A binder for this site had to handle a mostly helical surface where aromatic and methionine side chains lay right beside charged ones. The chemical problem was to cover the greasy parts without leaving buried polar groups short of partners. The target was a PH domain-containing protein from Pseudomonadota, possibly just one domain of it, and the binder was a nanobody (VHH). Nothing here was measured: all structures and binding effects were computed predictions.

Target sequence: MSKLRLLQASAAADKAWMIEVRKLFGERDAGMARFHGRATGEPGTHLRELYDCYVKAQDAYDAR

Starting nanobody: QVQLQESGGGLVQAGGSLRLSCAASGRTDSIAVMGWFRKAPGKEREFVAAIDTRYGIIYYADSVKGRFAFSRDNAKNTVYLQMNSLKPEDTAVYYCVAIRRSGRPIYDEESYPYWGQGTQVTVSS

The predicted pose of the binder on its target:
């Protein structure tokens, strides 16, 4: 997969994760929740699935 | 990997100002958070400020809020810390820090795998 496609996938995963964080923590608190380490989710939750997808996409981009 | 180089430290009178710079090199396009820690003599390393590079969200330690301003030049992979109204208690070695992934607590020094060598800031009374 090209570096551009990996970058686009990473950005999409970050966006999907941030959307869920905003739903759960509210618009004003979402960024701070991520910053304070509170937005990675409990095992088995949708939030954790989105966080794990972000990590995987970021790692794939970093390895390219 | 990521290499970080601080500059702009020095000696300044209380009430004065300094501007620190941190230039990132290496794999910089994947950096999610950049920030600053400081180490004063006889004290633990202390979080100062950080920015989320994607969303531009900035967080300051309470001790510097209102006096320090964090900014970033995206095109240059460089962050700045404008330090105003400096006090003797701001005397420390200031370290630039970075992490490739968002989601870890920014105030915890163990969240950051990348550290610069540090730049000394000395504030005289």
């Amino acid at each position: 997969m090209s570096k551009l496609r990996l970058l686009q996938a990473s950005a999409a995963a970050d966006k999907a994760w941030m959307i869920e964080v905003r739903k759960l923590f509210g618009e004003r608190d979402a960024g701070m929740a991520r910053f304070h380490g509170r937005a990675t989710g409990e095992p088995g939750t949708h939030l954790r699935e989105l966080y794990d997808c972000y990590v995987k996409a970021q790692d794939a981009y970093d390895a390219r | 990997q990521v290499q970080l180089q601080e500059s702009g430290g020095g000696l300044v009178q209380a009430g004065g100002s300094l501007r620190l710079s941190c230039a990132a090199s290496g794999r910089t396009d994947s950096i999610a958070v950049m920030g600053w820690f400081r180490k004063a003599p006889g004290k633990e390393r202390e979080f100062v400020a950080a920015i989320d590079t994607r969303y531009g969200i900035i967080y300051y330690a309470d001790s510097v809020k209102g006096r320090f301003a964090f900014s970033r030049d995206n095109a240059k992979n460089t962050v700045y810390l404008q330090m105003n109204s400096l006090k003797p208690e701001d005397t420390a070695v200031y370290y630039c820090v970075a992490i490739r992934r968002s989601g870890r607590p920014i105030y915890d020094e163990e969240s950051y795998p990348y550290w610069g060598q540090g730049t000394q800031v000395t504030v005289s009374s």

Numbering is sequential along each chain, with no antibody scheme. In the starting model, the binder's CDR1 lay against target Q58, Y61 and D62, while CDR2 covered target D14, M18 and F35. CDR3 reached from target D59 and D62 across W17 to F35 and H36. Each mutant was built on and compared with the best design so far, called the template. All mutations were in the binder.

## Mutant 1: I51L+Y55F+I106V

I51L+Y55F+I106V came out behind the starting design in the prediction. In the template's CDR2, I51 only grazed target F35, and Y55 hydrogen-bonded to target D14 while resting on M18. In CDR3, I106 met target F35 through both backbone and side chain. Phenylalanine lacks the hydroxyl for the D14 bond, but the mutant had no reliable pose, and blame could not be assigned to any one mutation.

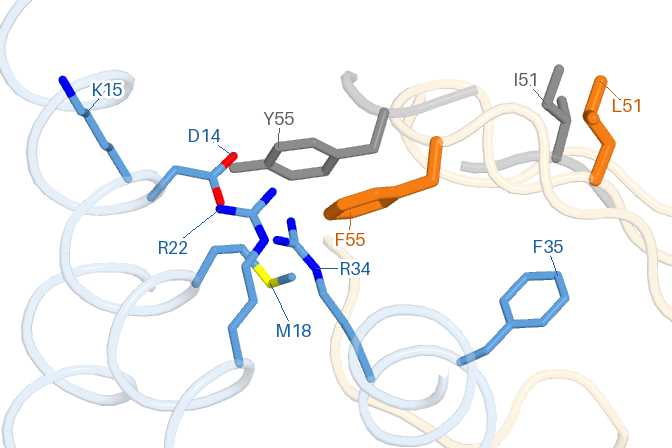
Y55F and I51L, with old side chains in gray, new ones in orange and target residues, including D14, M18 and F35, in blue. Only one of the repeated predictions is pictured each time, with dashes for its possible hydrogen bonds; some don't hold up in repeat predictions, and the text doesn't count them.

## Mutant 2: S30E+R101S

S30E+R101S gave a large predicted loss. S30 in CDR1 had hydrogen-bonded to target D62, and R101 in CDR3 had formed a salt bridge with target D59 while lying against V55. Adding a negative charge and removing a positive one beside this acidic stretch plausibly hurt, although no trustworthy pose was available to confirm it.

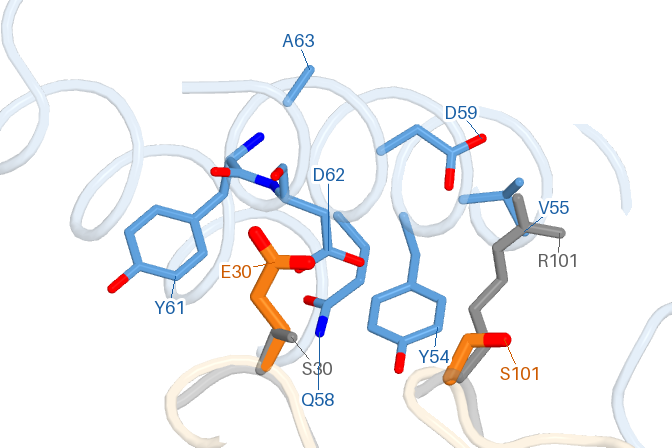
R101S and S30E laid onto the template's pose, near target V55, Q58, D59 and D62.

## Mutant 3: R54N+S102T+R104W

R54N+S102T+R104W fell behind in the prediction. R54 in CDR2 had paired with target D14, a salt bridge that asparagine cannot make. In CDR3, S102 had sat against target W17 and hydrogen-bonded to R34 and Y54, whereas R104 hardly reached the target. Lost charge or added bulk could have been responsible, but the mutant could not be placed with confidence.

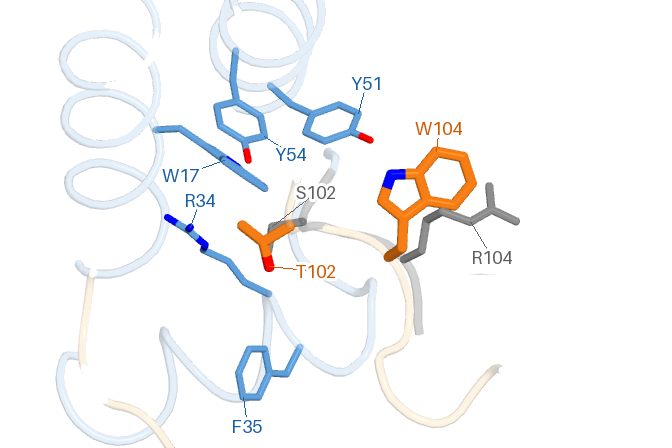
S102T and R104W with target W17, R34, F35, Y51 and Y54.

## Mutant 4: I57D+S102A+I106V

I57D+S102A+I106V came out ahead in the prediction and became the template. A102 gave up serine's hydrogen bond to target R34, but nestled against target W17 and Y54, with backbone hydrogen bonds to Y51 and Y54. Target R34 now formed a salt bridge with binder D52. V106 preserved the contacts with target F35, while D57 in CDR2 largely withdrew from target G31 and F35. This comparison alone could not show which mutation mattered.

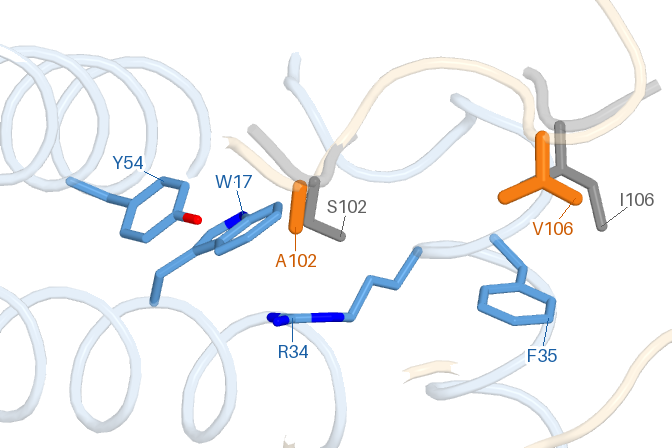
S102A and I106V beside target W17, R34, F35 and Y54.

## Mutant 5: R27G+D29Y+V33L

The CDR1 combination R27G+D29Y+V33L produced a predicted loss. R27 had hydrogen-bonded to the backbone of target Y61, D62 and R64, and glycine kept no lasting contact. Y29 leaned on target L7 in place of aspartate's hydrogen bond and packing with Y61, and L33 reached target F35. The new hydrophobic contacts apparently did not repay the polar ones given up.

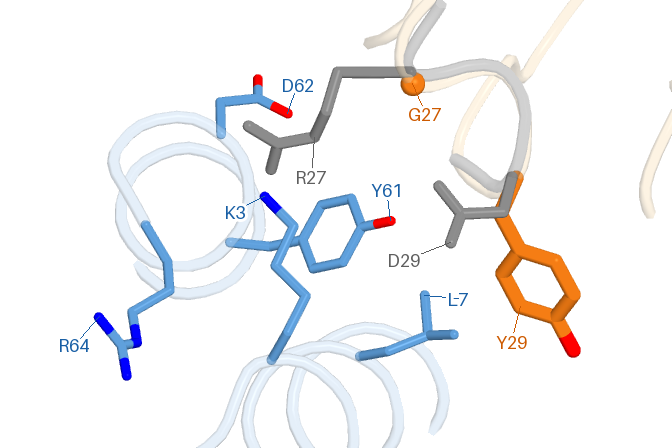
R27G and D29Y near target K3, L7, Y61, D62 and R64.

## Mutant 6: I51L+R101I

I51L+R101I brought a predicted gain, and both mutations were carried forward. I101 lay against target V55 and Q58, giving up arginine's salt bridge with D59. L51, like the isoleucine before it, only skimmed target F35, and binder R27 lost some contact with target Y61 and D62. Exposed salt bridges often contribute little, so a compact hydrophobe may have suited the surface around V55 better. An effect of L51 on the binder's own packing was also possible.

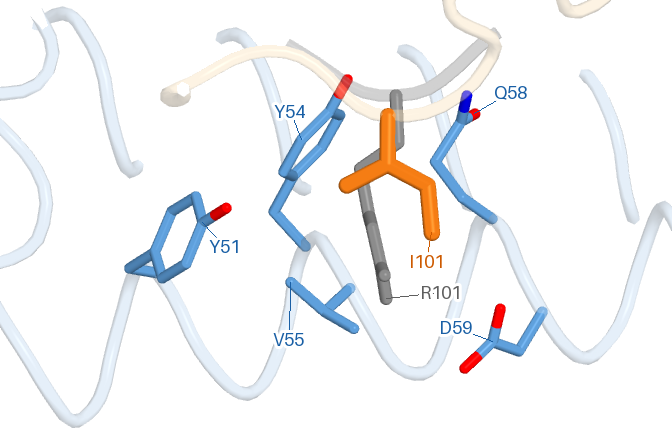
R101I with target Y54, V55, Q58 and D59.

## Mutant 7: S30N

S30N left the prediction about level, so the template kept serine. Asparagine retained the backbone hydrogen bond to target Q58 and the contact with Y61, but exchanged the hydrogen bond to D62 for another to Q58. Binder D29 also picked up target L7. This looked like an even trade between small polar side chains.

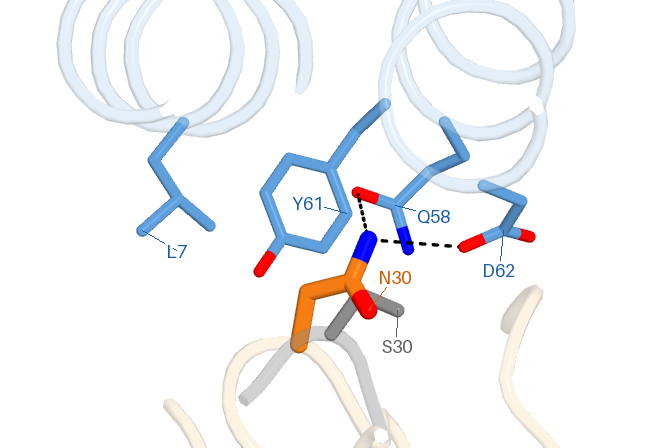
S30N among target L7, Q58, Y61 and D62.

## Mutant 8: Y59H

Y59H made no real difference to the prediction and was not kept. This CDR2 tyrosine had spanned target M32, F35 and H36, whereas histidine covered only M32 and F35. A smaller aromatic ring seemed sufficient, suggesting that the reach to H36 was dispensable.

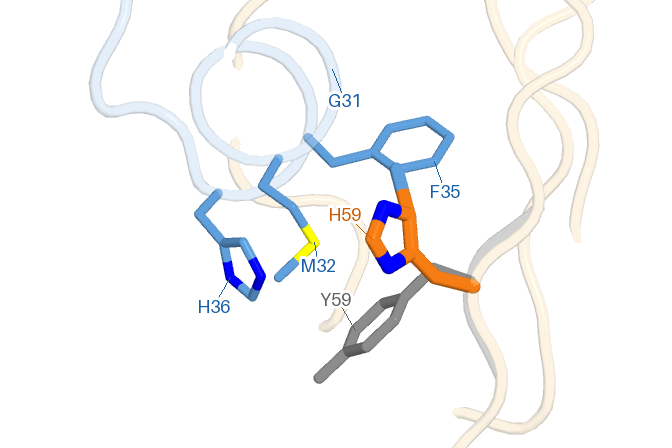
Y59H beside target G31, M32, F35 and H36.

## Mutant 9: Y112M

Y112M came out far behind in the prediction. Y112 in CDR3 had no persistent contact with the target, and the mutant had no dependable pose, so contacts did not explain the result. One possibility was that the ring supported the conformation of CDR3 from within the nanobody.

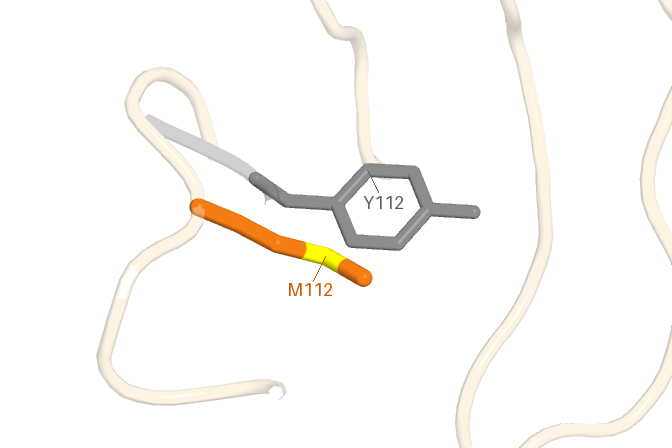
Y112M laid onto the template's pose, with no target residue near enough to draw.

## Mutant 10: D29K+V106T+Y107P

A large predicted loss followed D29K+V106T+Y107P. In the template, D29 hydrogen-bonded to target Y61, V106 held target F35, and Y107 rested on target H36. With no credible pose for the mutant, each mutation remained a suspect. Lysine reversed a charge, threonine put a hydroxyl into a hydrophobic contact, and proline removed an aromatic ring while constraining the backbone next to the hydrogen bond with F35.

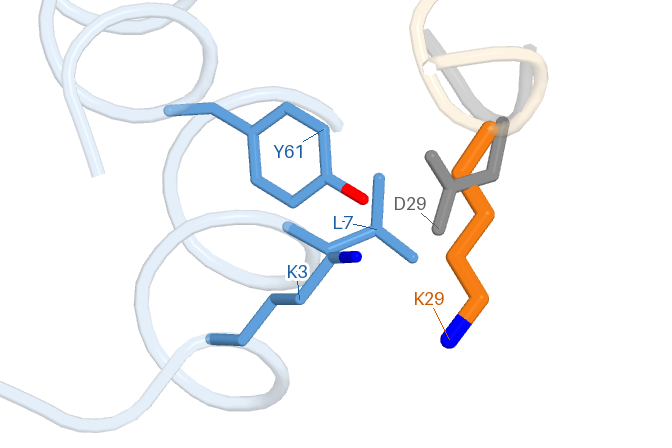
D29K laid onto the template's pose, near target K3, L7 and Y61.

## Mutant 11: D57I+A102S

D57I+A102S, which restored two starting residues, roughly tied with the template in the prediction and was not adopted. I57 touched target G31 as well as F35, and S102 reproduced alanine's contacts with target W17, Y51 and Y54. Binder P105 gained contact with target G37. Unless opposing effects cancelled, both positions accepted either residue, which hinted that I106V had mattered in mutant 4.

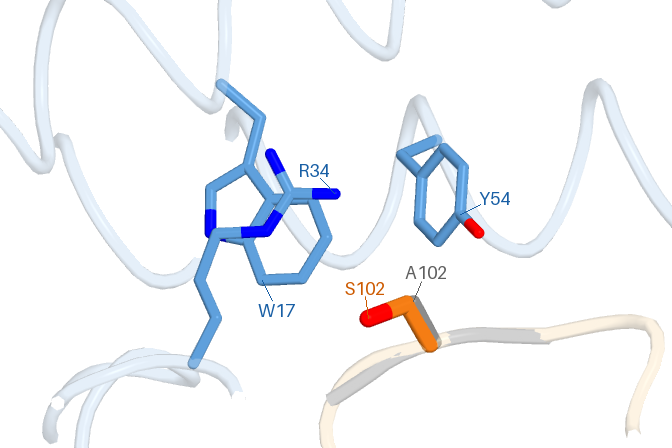
A102S with target W17, R34 and Y54.

## Mutant 12: G103T

G103T dropped far behind the template in the prediction. This CDR3 glycine had sat at the edge of contact with target W17, R34, G37, T40 and Y51. Threonine pressed against Y51, and binder Y107 gained a hydrogen bond to target H36. However, binder A102 lost its packing with target W17 and its backbone bond to Y51, and binder R100 lost its backbone bond to target Q58. The branched side chain probably pushed the loop out of its seat.

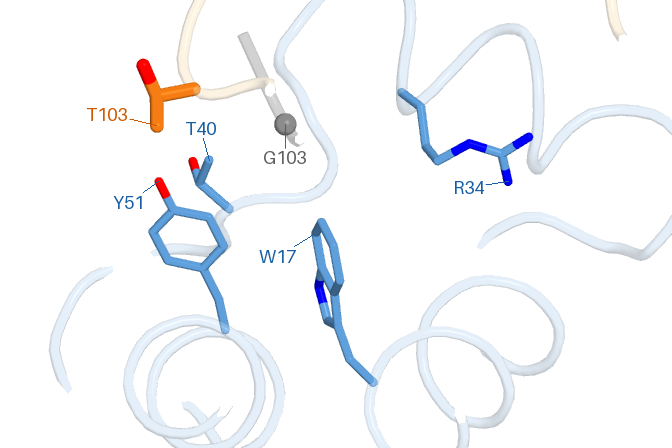
G103T among target W17, R34, T40 and Y51.

## Mutant 13: Y55F

Y55F on its own gave a predicted gain and joined the template. Removing the hydroxyl cost the hydrogen bond to target D14, but the ring stayed against D14, M18 and R34 and added K15. Binder P105 also gained contact with target G37. The ring seemed to benefit from methionine and the carbon portions of charged side chains, with the hydroxyl perhaps not repaying its desolvation. Y55F had also been part of the losing mutant 1, so the benefit may have depended on the surrounding sequence.

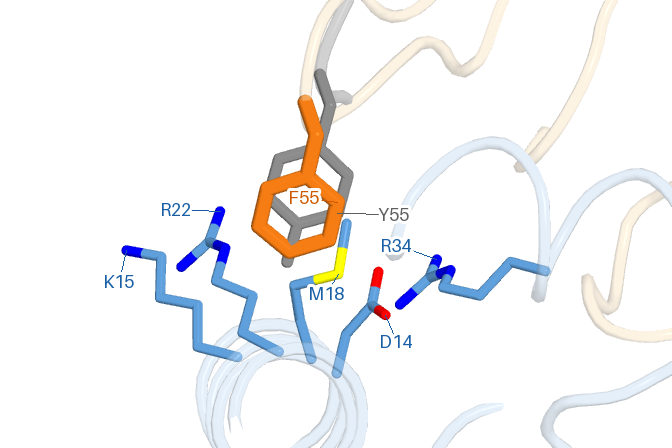
Y55F beside target D14, K15, M18, R22 and R34.

## Mutant 14: V106I

V106I caused a large predicted loss, despite adding just one methylene group. Both residues lay against target F35 and made the same backbone-to-backbone hydrogen bond. The differences appeared elsewhere: binder F55, D57 and Y59 lost contact with target K15, F35 and H36, respectively. Meanwhile binder V33 and A102 met F35, and Y59 bonded to the backbone of target G31. The extra bulk may have shifted how the binder sat, though the contacts only partly explained so large an effect.

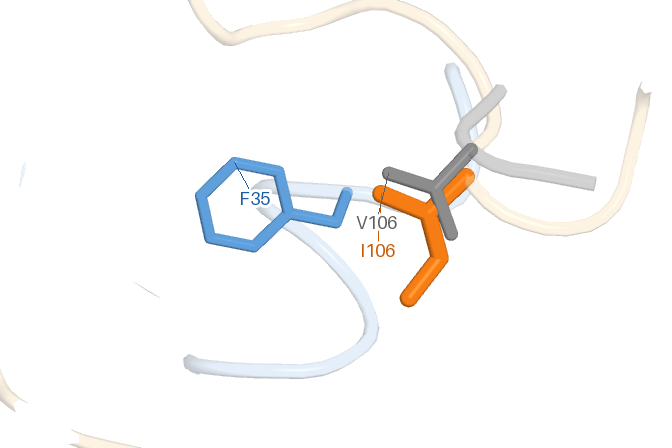
V106I against target F35.

## Mutant 15: R27K+S30I+D52I

With R27K+S30I+D52I, the design landed far behind in the prediction. K27 still bonded to the backbone of target D62. I30 touched target Q58 and Y61 but lost serine's hydrogen bonds, and I52 in CDR2 lost both the salt bridge to target R34 and the contact with F35. Other contacts around F35 rearranged too. Stripping polar partners from the target was a likely cause, although the mutations were not separated.

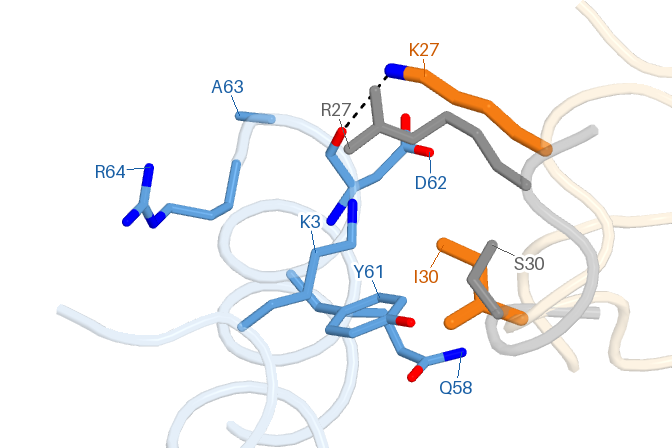
S30I and R27K near target K3, Q58, Y61 and D62.

## Mutant 16: R54L

R54L resulted in a large predicted loss. Arginine had lain along target A11 and D14 and formed a salt bridge with D14. Leucine instead contacted target D14, M18 and R34, the surface used by binder F55, which in turn lost D14 and K15. The mutation apparently both removed a useful charge pair and crowded its neighbor, consistent with the loss when R54N appeared in mutant 3.

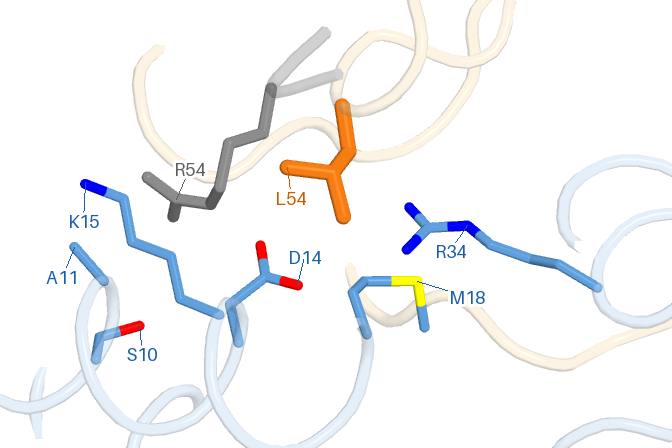
R54L with target A11, D14, K15, M18 and R34.

## Mutant 17: R27H+G103W

R27H+G103W trailed the template by a wide margin in the prediction. H27 lost arginine's hydrogen bond to the backbone of target D62. W103 spread over target W17, R34, Y51 and Y54, but binder A102 lost W17 and its backbone bonds to Y51 and Y54. As with G103T, filling this space seemed to dislodge the loop, although R27H may have shared the blame.

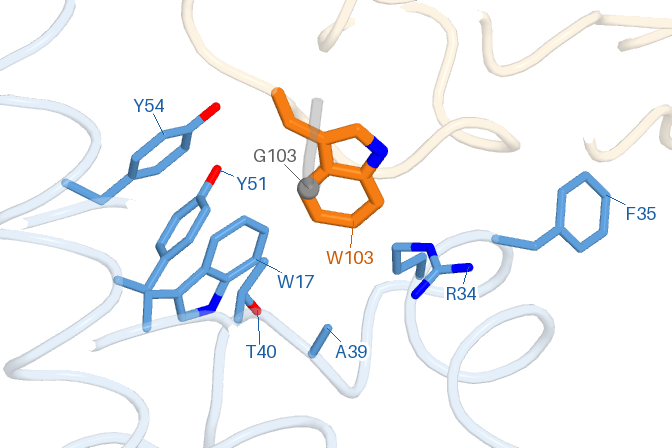
G103W with the template laid onto the mutant's pose, among target W17, R34, Y51 and Y54.

## Mutant 18: Y59Q+Y107L

Y59Q+Y107L came out behind in the prediction. Q59 kept target F35 but let go of M32 and H36. L107 still touched target H36, without tyrosine's hydrogen bonds to that residue, and binder F55 lost target D14 and K15. Since histidine had been tolerated at position 59, flat rings with polar groups may have suited this patch best, but neither mutation was tested alone.

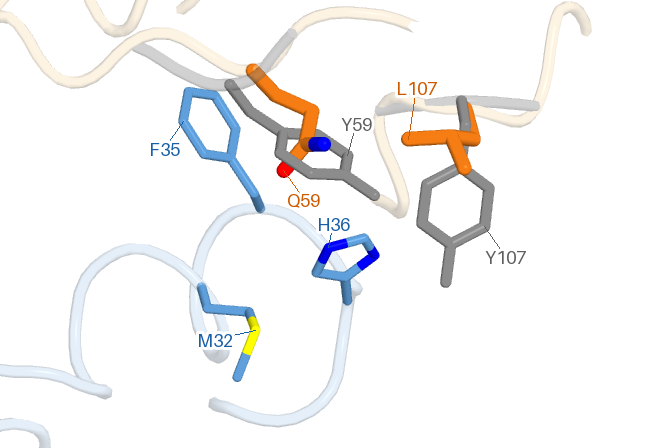
Y59Q and Y107L beside target M32, F35 and H36.

## Mutant 19: L51F+D52S+A102V

L51F+D52S+A102V led to a large predicted loss. L51 had only brushed target F35, D52 had paired with target R34, and A102 had fitted closely against target W17 and Y54. No reliable pose emerged, so the cause stayed uncertain. Serine could not replace the salt bridge, valine may have been too bulky, and phenylalanine may have disturbed the binder's own packing.

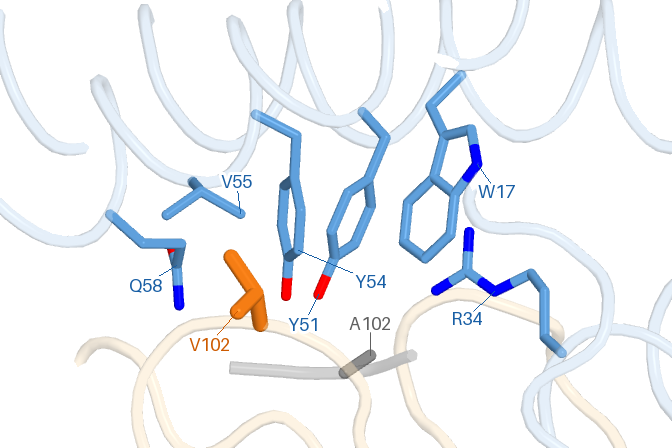
A102V laid onto the template's pose, near target W17, R34, Y51 and Y54.

Mutant 13 was the best design overall. It carried I51L+Y55F+I57D+R101I+S102A+I106V and came out far ahead of the start in the prediction, with a confidently modelled interface. It included all the mutations that had lost together in mutant 1, a reminder that a substitution's value can depend on its background.

Final nanobody: QVQLQESGGGLVQAGGSLRLSCAASGRTDSIAVMGWFRKAPGKEREFVAALDTRFGDIYYADSVKGRFAFSRDNAKNTVYLQMNSLKPEDTAVYYCVAIRIAGRPVYDEESYPYWGQGTQVTVSS

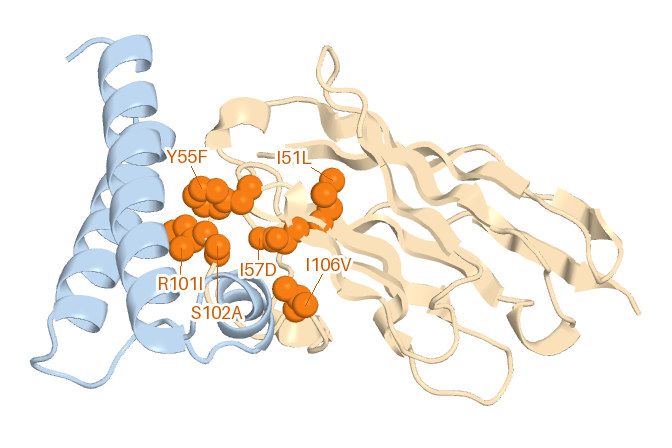
The whole final complex, with the target in pale blue, the binder in pale orange and side chains that differ from the start as orange spheres.

Against this target, the predictions favored a compact CDR3 whose backbone could reach its hydrogen-bond partners. That meant alanine or serine at binder position 102 and glycine at 103, by target W17, Y51 and Y54, and valine at 106 against target F35. Isoleucine at 101 was favored beside target V55, at least together with L51. Binder R100 paired with target D62 but was never varied.

Around that core, they favored binder R54 opposite target D14, phenylalanine at 55 over target M18, and an aromatic ring at 59 on target M32 and F35. Evidence from combined mutations also supported binder D52 opposite target R34, Y107 on target H36, and hydrogen-bonding residues at 27, 29 and 30 facing target Q58, Y61 and D62. Position 57 appeared permissive.

The changes to avoid, according to the predictions, were extra bulk at 103 or 106, removal of the charges at 54 and probably 52, and replacing Y112 merely because it lay outside the interface. New hydrophobic contacts tended to accompany a predicted loss when they came at the expense of the CDR3 backbone's hydrogen bonds or the CDR2 salt bridges.